The target is a KH domain-containing protein from Gongylonema pulchrum, and the sequence here may cover just one domain of it. The site combines a helical surface with a neighboring beta strand, mixing hydrophobic and charged side chains. The binder is a nanobody.

Target sequence: MGLLPSGGFLFKTSLNLVRRILSPGSKLLKLIGEDVKFEITCGFNGRIWIKGLNIRETIAVYRIIRDSEFIAEPDIPILVDKQIRQLRGFPVDNEMNI

Starting nanobody: QVQLVESGGGSVQAGGSLRLSCAASGTISNIQTVGWFRQAPGKEREGVAALIIIFDDPYYADSVKGRFTVSLDNAKNTVYLQMNSLKPEDTALYYCAASNVMSFHLELLRGADYWGQGTQVTVSA

The two are predicted to dock like this:
Amino acid sequence: MGLLPSGGFLFKTSLNLVRRILSPGSKLLKLIGEDVKFEITCGFNGRIWIKGLNIRETIAVYRIIRDSEFIAEPDIPILVDKQIRQLRGFPVDNEMNI
Amino acid sequence: QVQLVESGGGSVQAGGSLRLSCAASGTISNIQTVGWFRQAPGKEREGVAALIIIFDDPYYADSVKGRFTVSLDNAKNTVYLQMNSLKPEDTALYYCAASNVMSFHLELLRGADYWGQGTQVTVSA
């Protein structure tokens, strides 16, 4: 599983995750989309394909989706915000002399 | 295998309203995003609005947010663009687009799989 020659990132996951992120009540993909430009499709065979504008953002989207599987819905915004901050290089809090 | 046919274009004065329709036919079961683009003379085609079908969740370009509404009638396989408070800057050829993936930004939806022929919207001052 990984980067495809035609572009995008393909991985396998549980049907639990696929059903959850496609649920009408799920906010996960919308919240990611507020900060990252990406495309996605999910198969009922557990395959997920993701493509962002670049590999770094594509991997960030993958990481958020992977890590969301067992996170309660009220905590999904916290997960997304944390991962987006890491993607954008949030150096202010840790910008001490290294 | 998907055909998209736009209608509802025309001429209106600034401040007016129009509703565009895009009828879809063919093998539409795999379509996951539908949307609207526009192209004014001498400009690049730009995204206007889109809808992620499974979530019934629309999103818009900043220039039309609050004035335009995209919606889908699944029973008629028709996408609508309600355009209110029209401005001369909205004058363009409007295209319907459909994609086989969920696309979370208009820039990426430019690579959509299917396109209509366009319908002209003209807004006079």
């Amino acid at each position: 599983m990984g980067l495809l020659p035609s572009g995008g990132f393909l991985f396998k996951t549980s049907l639990n995750l696929v059903r959850r992120i496609l649920s009408p009540g799920s906010k996960l993909l919308k919240l990611i989309g507020e900060d990252v430009k990406f495309e996605i499709t999910c198969g009922f065979n557990g395959r997920i394909w993701i493509k962002g504008l670049n590999i770094r953002e594509t991997i960030a989207v993958y990481r958020i989706i992977r890590d969301s599987e067992f996170i309660a819905e009220p905590d999904i915004p916290i997960l997304v915000d944390k991962q987006i901050r890491q993607l954008r290089g949030f150096p202010v809090d840790n910008e001490m002399n290294i | 295998q998907v055909q998209l046919v736009e209608s509802g274009g025309g001429s209106v004065q600034a401040g007016g309203s129009l509703r565009l329709s895009c009828a879809a036919s063919g093998t539409i079961s795999n379509i996951q995003t539908v949307g609207w683009f526009r192209q004014a003379p001498g400009k690049e085609r730009e995204g206007v609005a889109a809808l992620i079908i499974i979530f019934d969740d629309p999103y818009y370009a900043d220039s039309v947010k609050g004035r335009f509404t995209v919606s889908l009638d699944n029973a008629k396989n028709t996408v609508y663009l309600q355009m209110n408070s029209l401005k001369p800057e909205d004058t363009a050829l409007y295209y319907c687009a459909a994609s086989n993936v969920m696309s979370f930004h208009l820039e990426l939806l430019r690579g959509a799989d299917y396109w209509g022929q366009g319908t002209q919207v003209t807004v006079s001052a």

All structures and binding effects here are computed, so experiments might tell a different story. Numbering runs sequentially along each chain, with no antibody scheme, and residues belong to the nanobody unless marked as the target's.

In the starting model, Met102 and Phe104 of CDR3 form backbone hydrogen bonds with target Ile40 and Phe38, respectively, while their side chains meet target Leu29. Phe55 of CDR2 covers target Leu22 and Leu29. Each mutant is built on the running best, initially this design, and its swaps carry forward only if it ranks higher.

With serine in place of Asp57 and alanine in place of Leu108, predicted affinity is far lower. Position 57 loses its salt bridge to target Lys30. Leu108 lies across target Lys37, Phe38, Glu39 and Leu53, of which the small alanine reaches only the glutamate. The nanobody also shifts, and Glu107 loses its salt bridge to target Lys37. Either swap could be responsible.

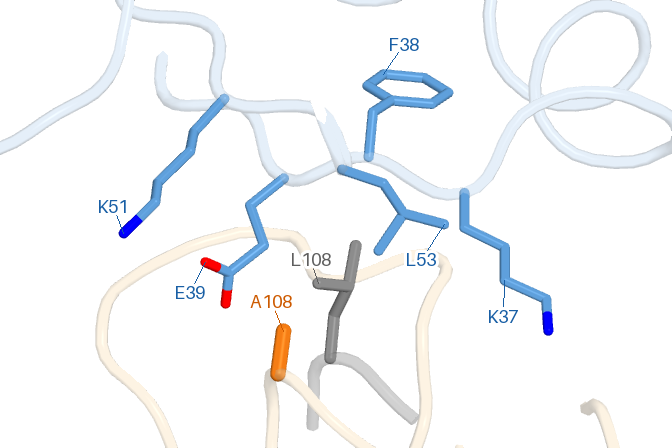
Alanine in place of Leu108 near target Lys37, Glu39 and Leu53, with the old side chain gray, the new one orange and target residues blue. Each close-up shows one of several predicted models, with close polar atoms joined by dashes; some don't hold up in repeat predictions, and the text doesn't count them.

Leucine in place of Val101 and leucine in place of Phe104 are together predicted to be strongly deleterious. Val101 rests on target Glu39, Thr41 and Trp49, and Phe104 sits among target Leu29, Gly33, Phe38 and Ile40. The mutant cannot be placed reliably, which suggests that hydrophobicity alone is insufficient and that shape matters in at least one spot.

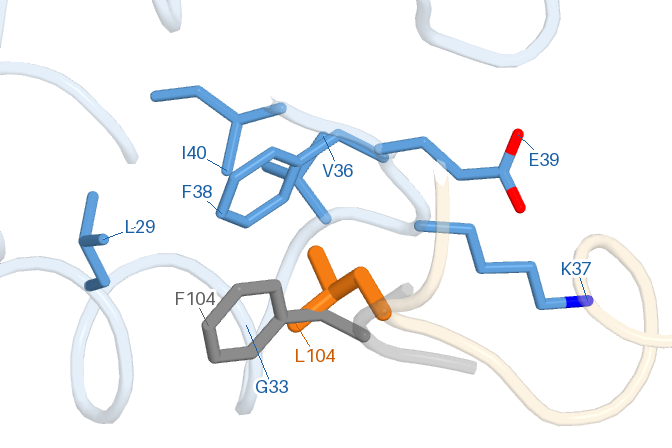
Leucine in place of Phe104, overlaid on the earlier pose near target Leu29, Gly33, Phe38 and Ile40.

The mutant with glutamine in place of both His105 and Leu108 ranks far lower. Both original side chains lean on target Lys37, with Leu108 extending along the strand. No trustworthy complex emerges, so the idea that flexible amides cover this surface poorly remains an inference.

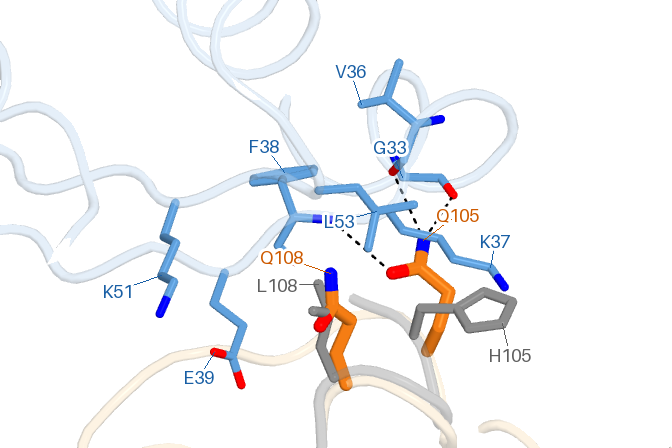
Glutamine in place of His105 and Leu108, with target Lys37, Phe38, Glu39 and Leu53.

Putting leucine in place of His105 and proline in place of Leu109 is predicted to destabilize the complex severely. His105 lies against target Lys37, whereas Leu109 only grazes target Glu39. The new binding geometry is uncertain. Losing the histidine may matter, or proline may distort CDR3 by restricting its backbone.

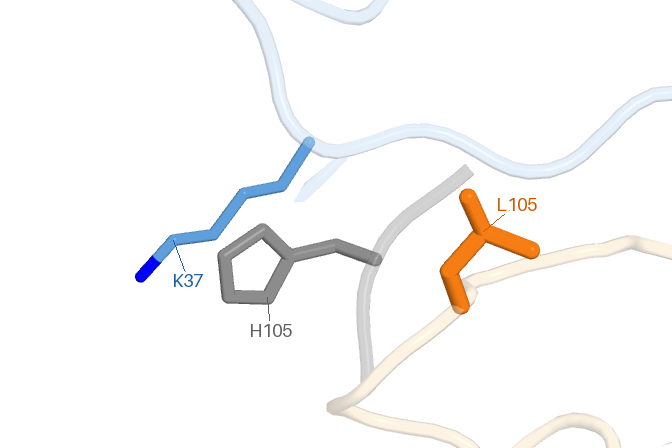
Leucine in place of His105, overlaid on the earlier pose beside target Lys37.

Phenylalanine in place of Met102, with tyrosine in place of Leu108, is computed to be highly unfavorable. The flexible methionine fits against target Leu29 and Ile40, and Leu108 against the target strand. A rigid ring might crowd either spot, but there is no dependable model of the mutant complex to show it.

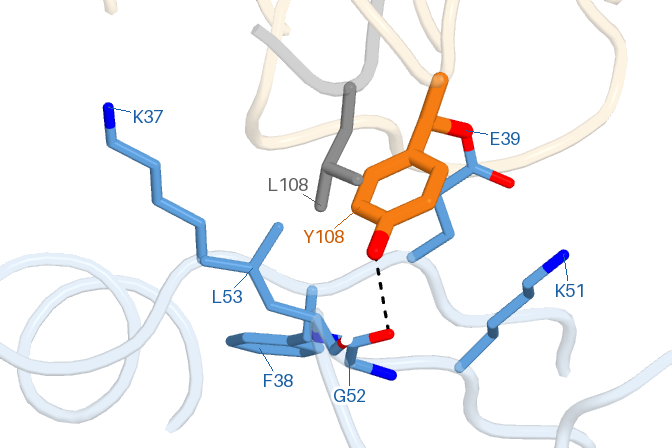
Tyrosine in place of Leu108, with target Lys37, Glu39, Lys51 and Leu53.

Leucine in place of Phe55 and isoleucine in place of Leu109 give much lower predicted affinity. Leu55 still touches target Leu22 and Leu29, position 109 loses its faint contact with target Glu39, and Leu108 comes off target Leu53. These modest changes do not really explain so large a drop.

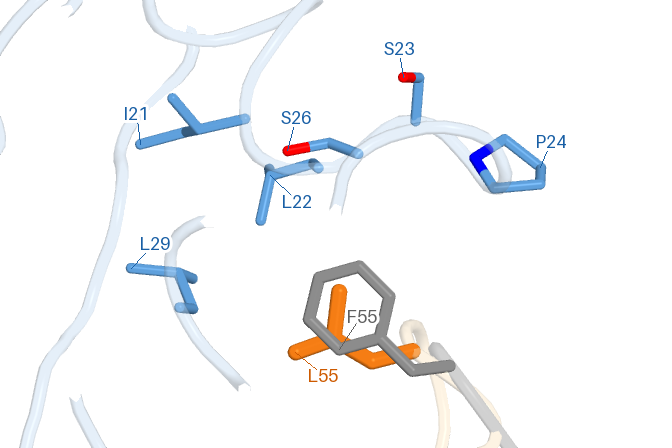
Leucine in place of Phe55, with target Leu22, Pro24 and Leu29.

Arginine in place of Gln32, with phenylalanine in place of Leu108, is predicted to be neutral. Phe108 keeps the leucine's partners and adds target Lys51 and Gly52. Meanwhile position 32, in CDR1, loses its hydrogen bond to target Thr41, and Val101 leaves target Thr41 and Trp49. Gains and losses may cancel, and a ring evidently can fit at 108.

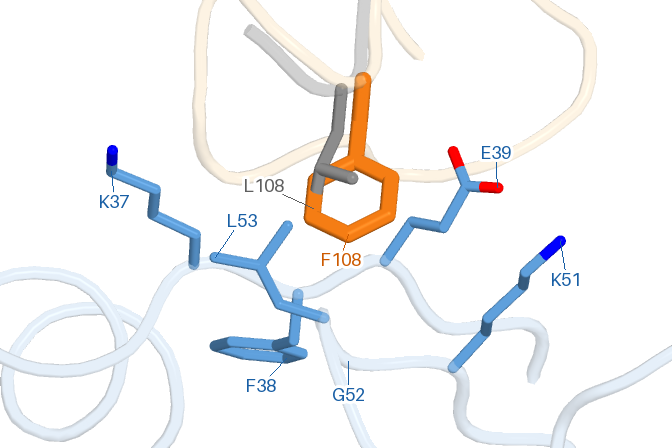
Phenylalanine in place of Leu108, with target Lys37, Lys51, Gly52 and Leu53.

With threonine in place of Val101 and leucine in place of Met102, the design ranks lower. Thr101 trades target Thr41 and Trp49 for target Ile40. Leu102 keeps the backbone hydrogen bond but no longer reaches target Leu29. Gln32 also loses its hydrogen bond and Phe104 leaves target Ile40, so the cost may be spread over several positions.

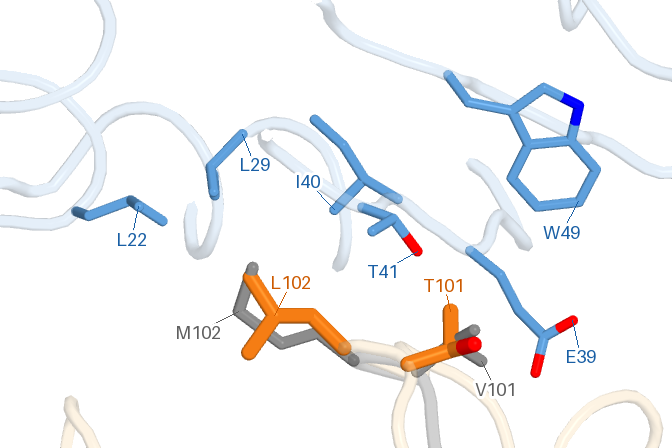
Threonine in place of Val101 and leucine in place of Met102, with target Leu29, Ile40, Thr41 and Trp49.

Leucine in place of Asp57, with methionine in place of Ser103, is predicted to be beneficial, and this mutant becomes the running best. Leu57 gives up the salt bridge to target Lys30, and Met103 the hydrogen bond to target Glu39, yet each still rests against the same partner. Lysine and glutamate have nonpolar stems that hydrophobic side chains can cover, and exposed polar pairs often gain little in competition with water. That may explain the improvement, though neither swap is tested alone. It comes despite Val101, Met102 and Leu108 losing touch with target Trp49, Leu29 and Leu53, respectively.

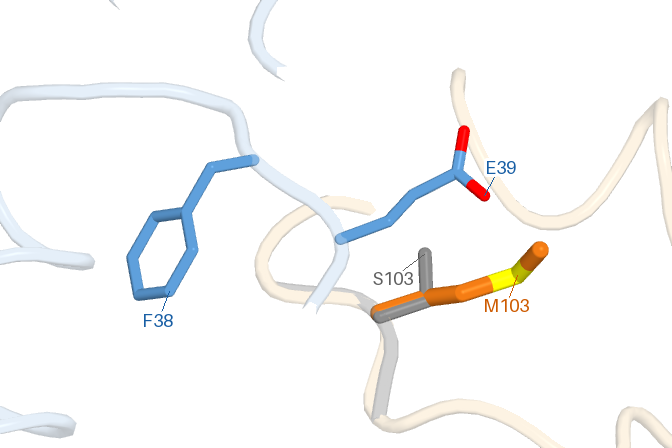
Methionine in place of Ser103, with target Phe38 and Glu39.

Adding leucine in place of Asn100 and tyrosine in place of Leu106 gives higher predicted affinity, so both swaps join Leu57 and Met103 in the running best. Their own contacts do not explain it: before and after, position 100 only brushes target Thr41 and position 106 has no consistent partner. Tyr59 in CDR2, however, gains a hydrogen bond to the backbone of target Gly33. An indirect effect on loop shape or seating is plausible.

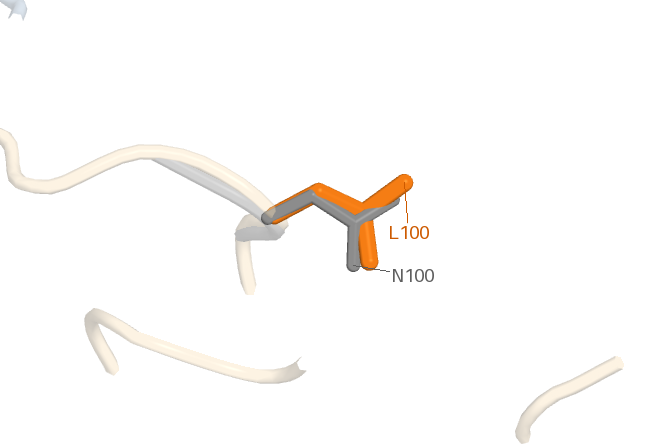
Leucine in place of Asn100, with no target residue near enough to draw.

Leucine in place of Val101, with glutamine in place of Leu108, is predicted to destabilize the complex greatly. In the running best, Val101 touches target Thr41 and Leu108 covers target Lys37 and Phe38, while the mutant finds no convincing placement. Each swap has already appeared in a mutant that fares similarly, but never alone, so the blame cannot be divided.

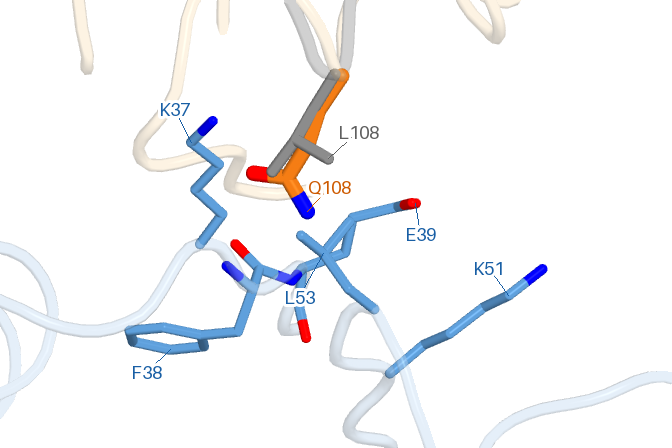
Glutamine in place of Leu108, overlaid on the earlier pose near target Lys37, Phe38 and Glu39.

Proline in place of Leu100, paired with leucine in place of Phe104, is computed to be unfavorable. Leu104 retains the backbone hydrogen bond and most of the ring's neighbors but falls short of target Ile40. Pro100 has no lasting target contact, Tyr59 loses its hydrogen bond, and Val101 leaves target Thr41. Poorer filling at 104 and a constrained backbone at 100 could both contribute.

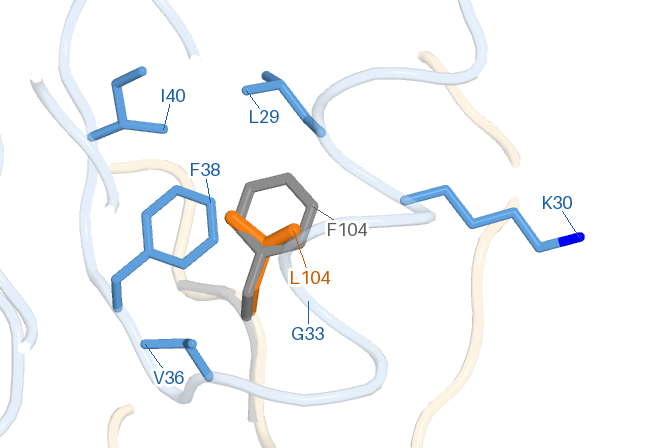
Leucine in place of Phe104, with target Leu29, Gly33, Phe38 and Ile40.

Threonine in place of Ile54 and tyrosine in place of Phe55 leave predicted affinity about unchanged, and neither is kept. Both original residues lie against target Leu22, which Thr54 only skims. Tyr55 contacts target Pro24 and Leu29 and hydrogen bonds to the backbone of target Ile21, perhaps making up for the lost hydrophobic contact.

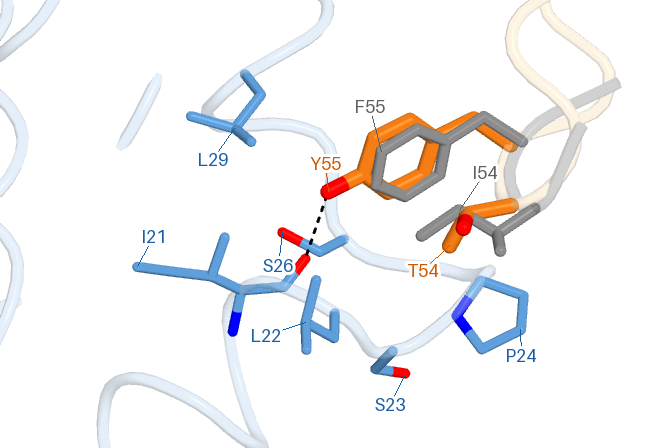
Threonine in place of Ile54 and tyrosine in place of Phe55, with target Ile21, Leu22, Pro24 and Leu29.

A mutant carrying tyrosine in place of Leu57 and isoleucine in place of Met103 ranks lower. Tyr57 still meets target Lys30, but Ile103 hardly reaches target Glu39, possibly because it is shorter than methionine and branches near the backbone. The Tyr59 hydrogen bond disappears too. New contacts from Gln32 to target Thr41 and from Met102 to target Leu22 apparently fail to compensate.

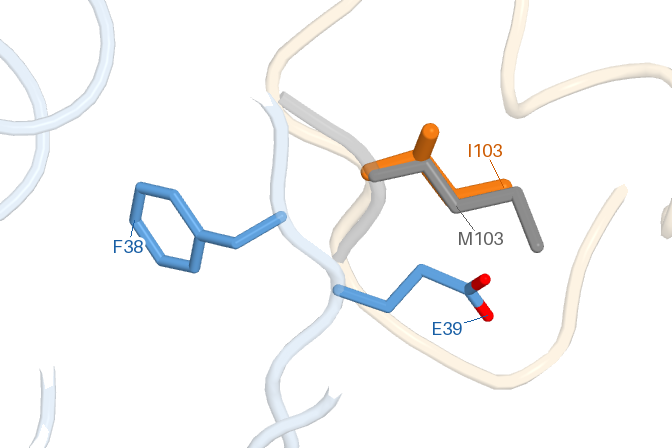
Isoleucine in place of Met103, with target Phe38 and Glu39.

Tryptophan in place of Tyr59, with glutamate in place of Phe104, is predicted to be severely deleterious. The swaps remove the tyrosine that bonds to target Gly33 and put a charge where the ring meets target Leu29 and Ile40. Burying a carboxylate there would probably be costly, although the modelled complex is too uncertain to confirm this.

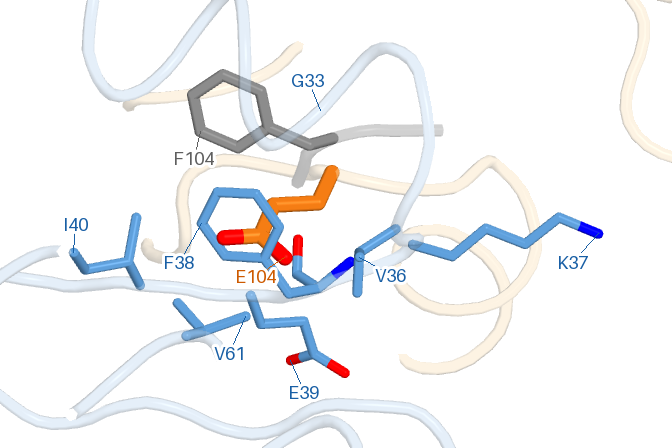
Glutamate in place of Phe104, overlaid on the earlier pose near target Gly33, Phe38 and Ile40.

With isoleucine in place of Leu57 and alanine in place of Phe104, predicted affinity is far lower, and no reliable arrangement is found. A methyl group cannot fill the ring's space between the target's helix and strand. That seems a likelier cause than exchanging leucine for its isomer beside target Lys30, but the effects are not separated.

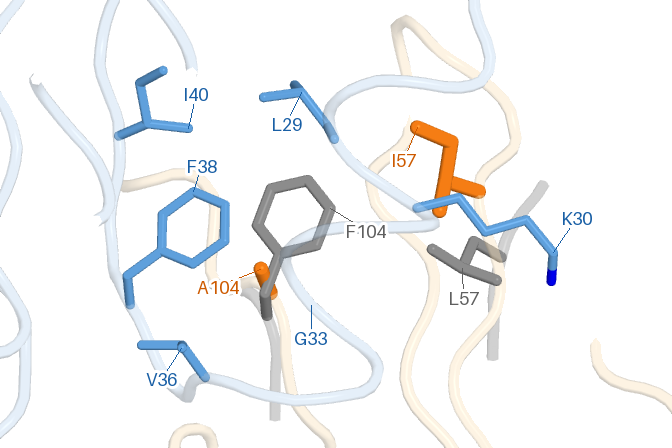
Isoleucine in place of Leu57 and alanine in place of Phe104, with target Leu29, Lys30, Phe38 and Ile40.

Asparagine in place of Met103, with leucine in place of Phe104, is computed to be very unfavorable. Asn103 lets go of target Glu39, and Leu104 keeps only target Leu29, losing even the backbone hydrogen bond to target Phe38. Tyr59 loses its bond as well. Changing these neighbors together seems to loosen the pairing of CDR3 with the target strand.

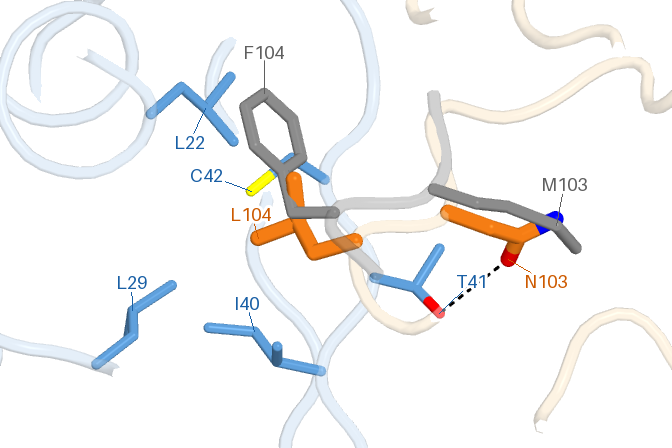
Asparagine in place of Met103 and leucine in place of Phe104, with the old binder overlaid on the new pose near target Leu22, Leu29 and Ile40.

Isoleucine in place of Met102 and arginine in place of Met103 are together predicted to be neutral, so the running best stands. Ile102 preserves both the packing and the backbone hydrogen bond with target Ile40. Arg103 lies along target Glu39 and adds a salt bridge to it, while Glu107 regains its bridge to target Lys37 and Val101 leaves target Thr41. More charge pairs do not automatically raise predicted affinity.

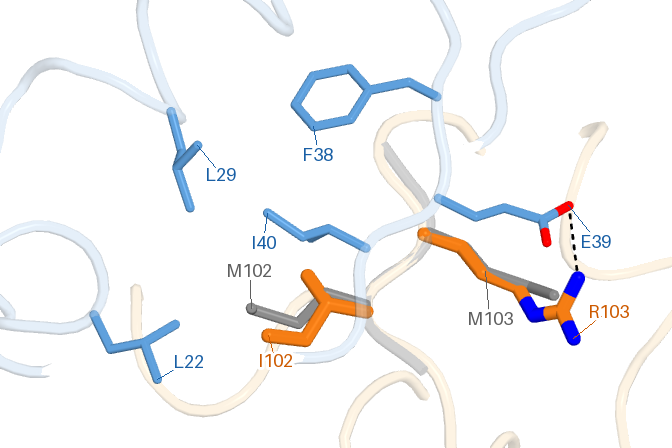
Isoleucine in place of Met102 and arginine in place of Met103, with target Leu29, Glu39 and Ile40.

The mutant with tyrosine in place of Phe55 and glycine in place of Phe104 ranks far lower. The nanobody adopts a different pose, with Tyr55 leaving the original patch to hydrogen bond with target Asp67 and Gln83, and Gly104 merely grazing target Phe70. Since Tyr55 is tolerated in an earlier mutant, removal of the Phe104 side chain is the more probable cause.

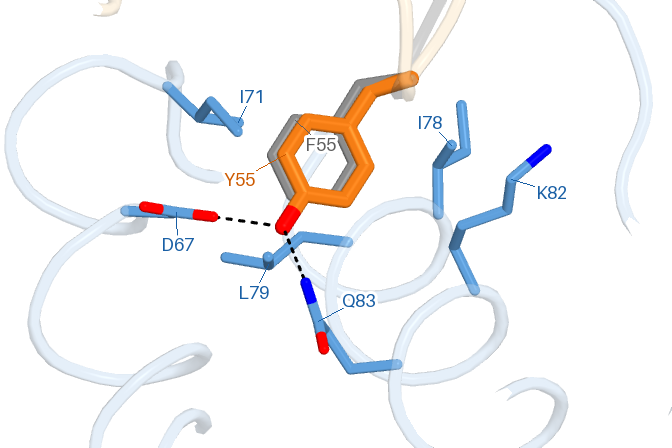
Tyrosine in place of Phe55, with the old binder overlaid on the new pose near target Asp67, Ile71, Leu79 and Gln83.

The best design overall has leucine in place of Asp57, leucine in place of Asn100, methionine in place of Ser103 and tyrosine in place of Leu106. It ranks far higher than the start, and its interface is predicted with confidence.

Final nanobody: QVQLVESGGGSVQAGGSLRLSCAASGTISNIQTVGWFRQAPGKEREGVAALIIIFDLPYYADSVKGRFTVSLDNAKNTVYLQMNSLKPEDTALYYCAASLVMMFHYELLRGADYWGQGTQVTVSA

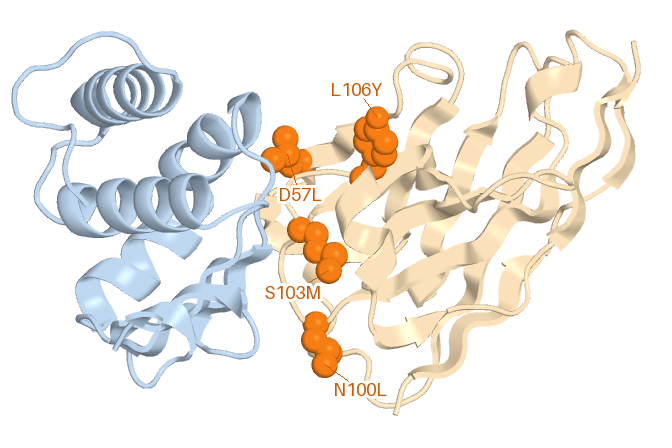
The final complex, with the target pale blue, the nanobody pale orange and side chains that differ from the start as orange spheres.

For this target, the predictions favor a CDR3 whose backbone at 102 and 104 pairs with target Ile40 and Phe38, with phenylalanine at 104 filling the space between helix and strand. Every mutant lacking that ring ranks lower, though each carries a second swap. Around this core, they favor methionine or isoleucine at 102, a long side chain such as methionine or arginine at 103 along target Glu39, and leucine or phenylalanine at 108 over target Lys37 and Phe38. In CDR2, the preferred arrangement has an aromatic ring at 55 against target Leu29, leucine at 57 on target Lys30, and Tyr59 bonding to the backbone of target Gly33. Leu100 and Tyr106 are favored as a pair despite making little direct contact.

On the evidence of these paired swaps, the predictions argue against smaller or charged residues at 104, isoleucine or asparagine at 103, and alanine or polar side chains at 108. They also favor leaving Val101, His105 and Leu109 alone, and suggest that close packing over the target's charged residues can serve as well as salt bridges to them.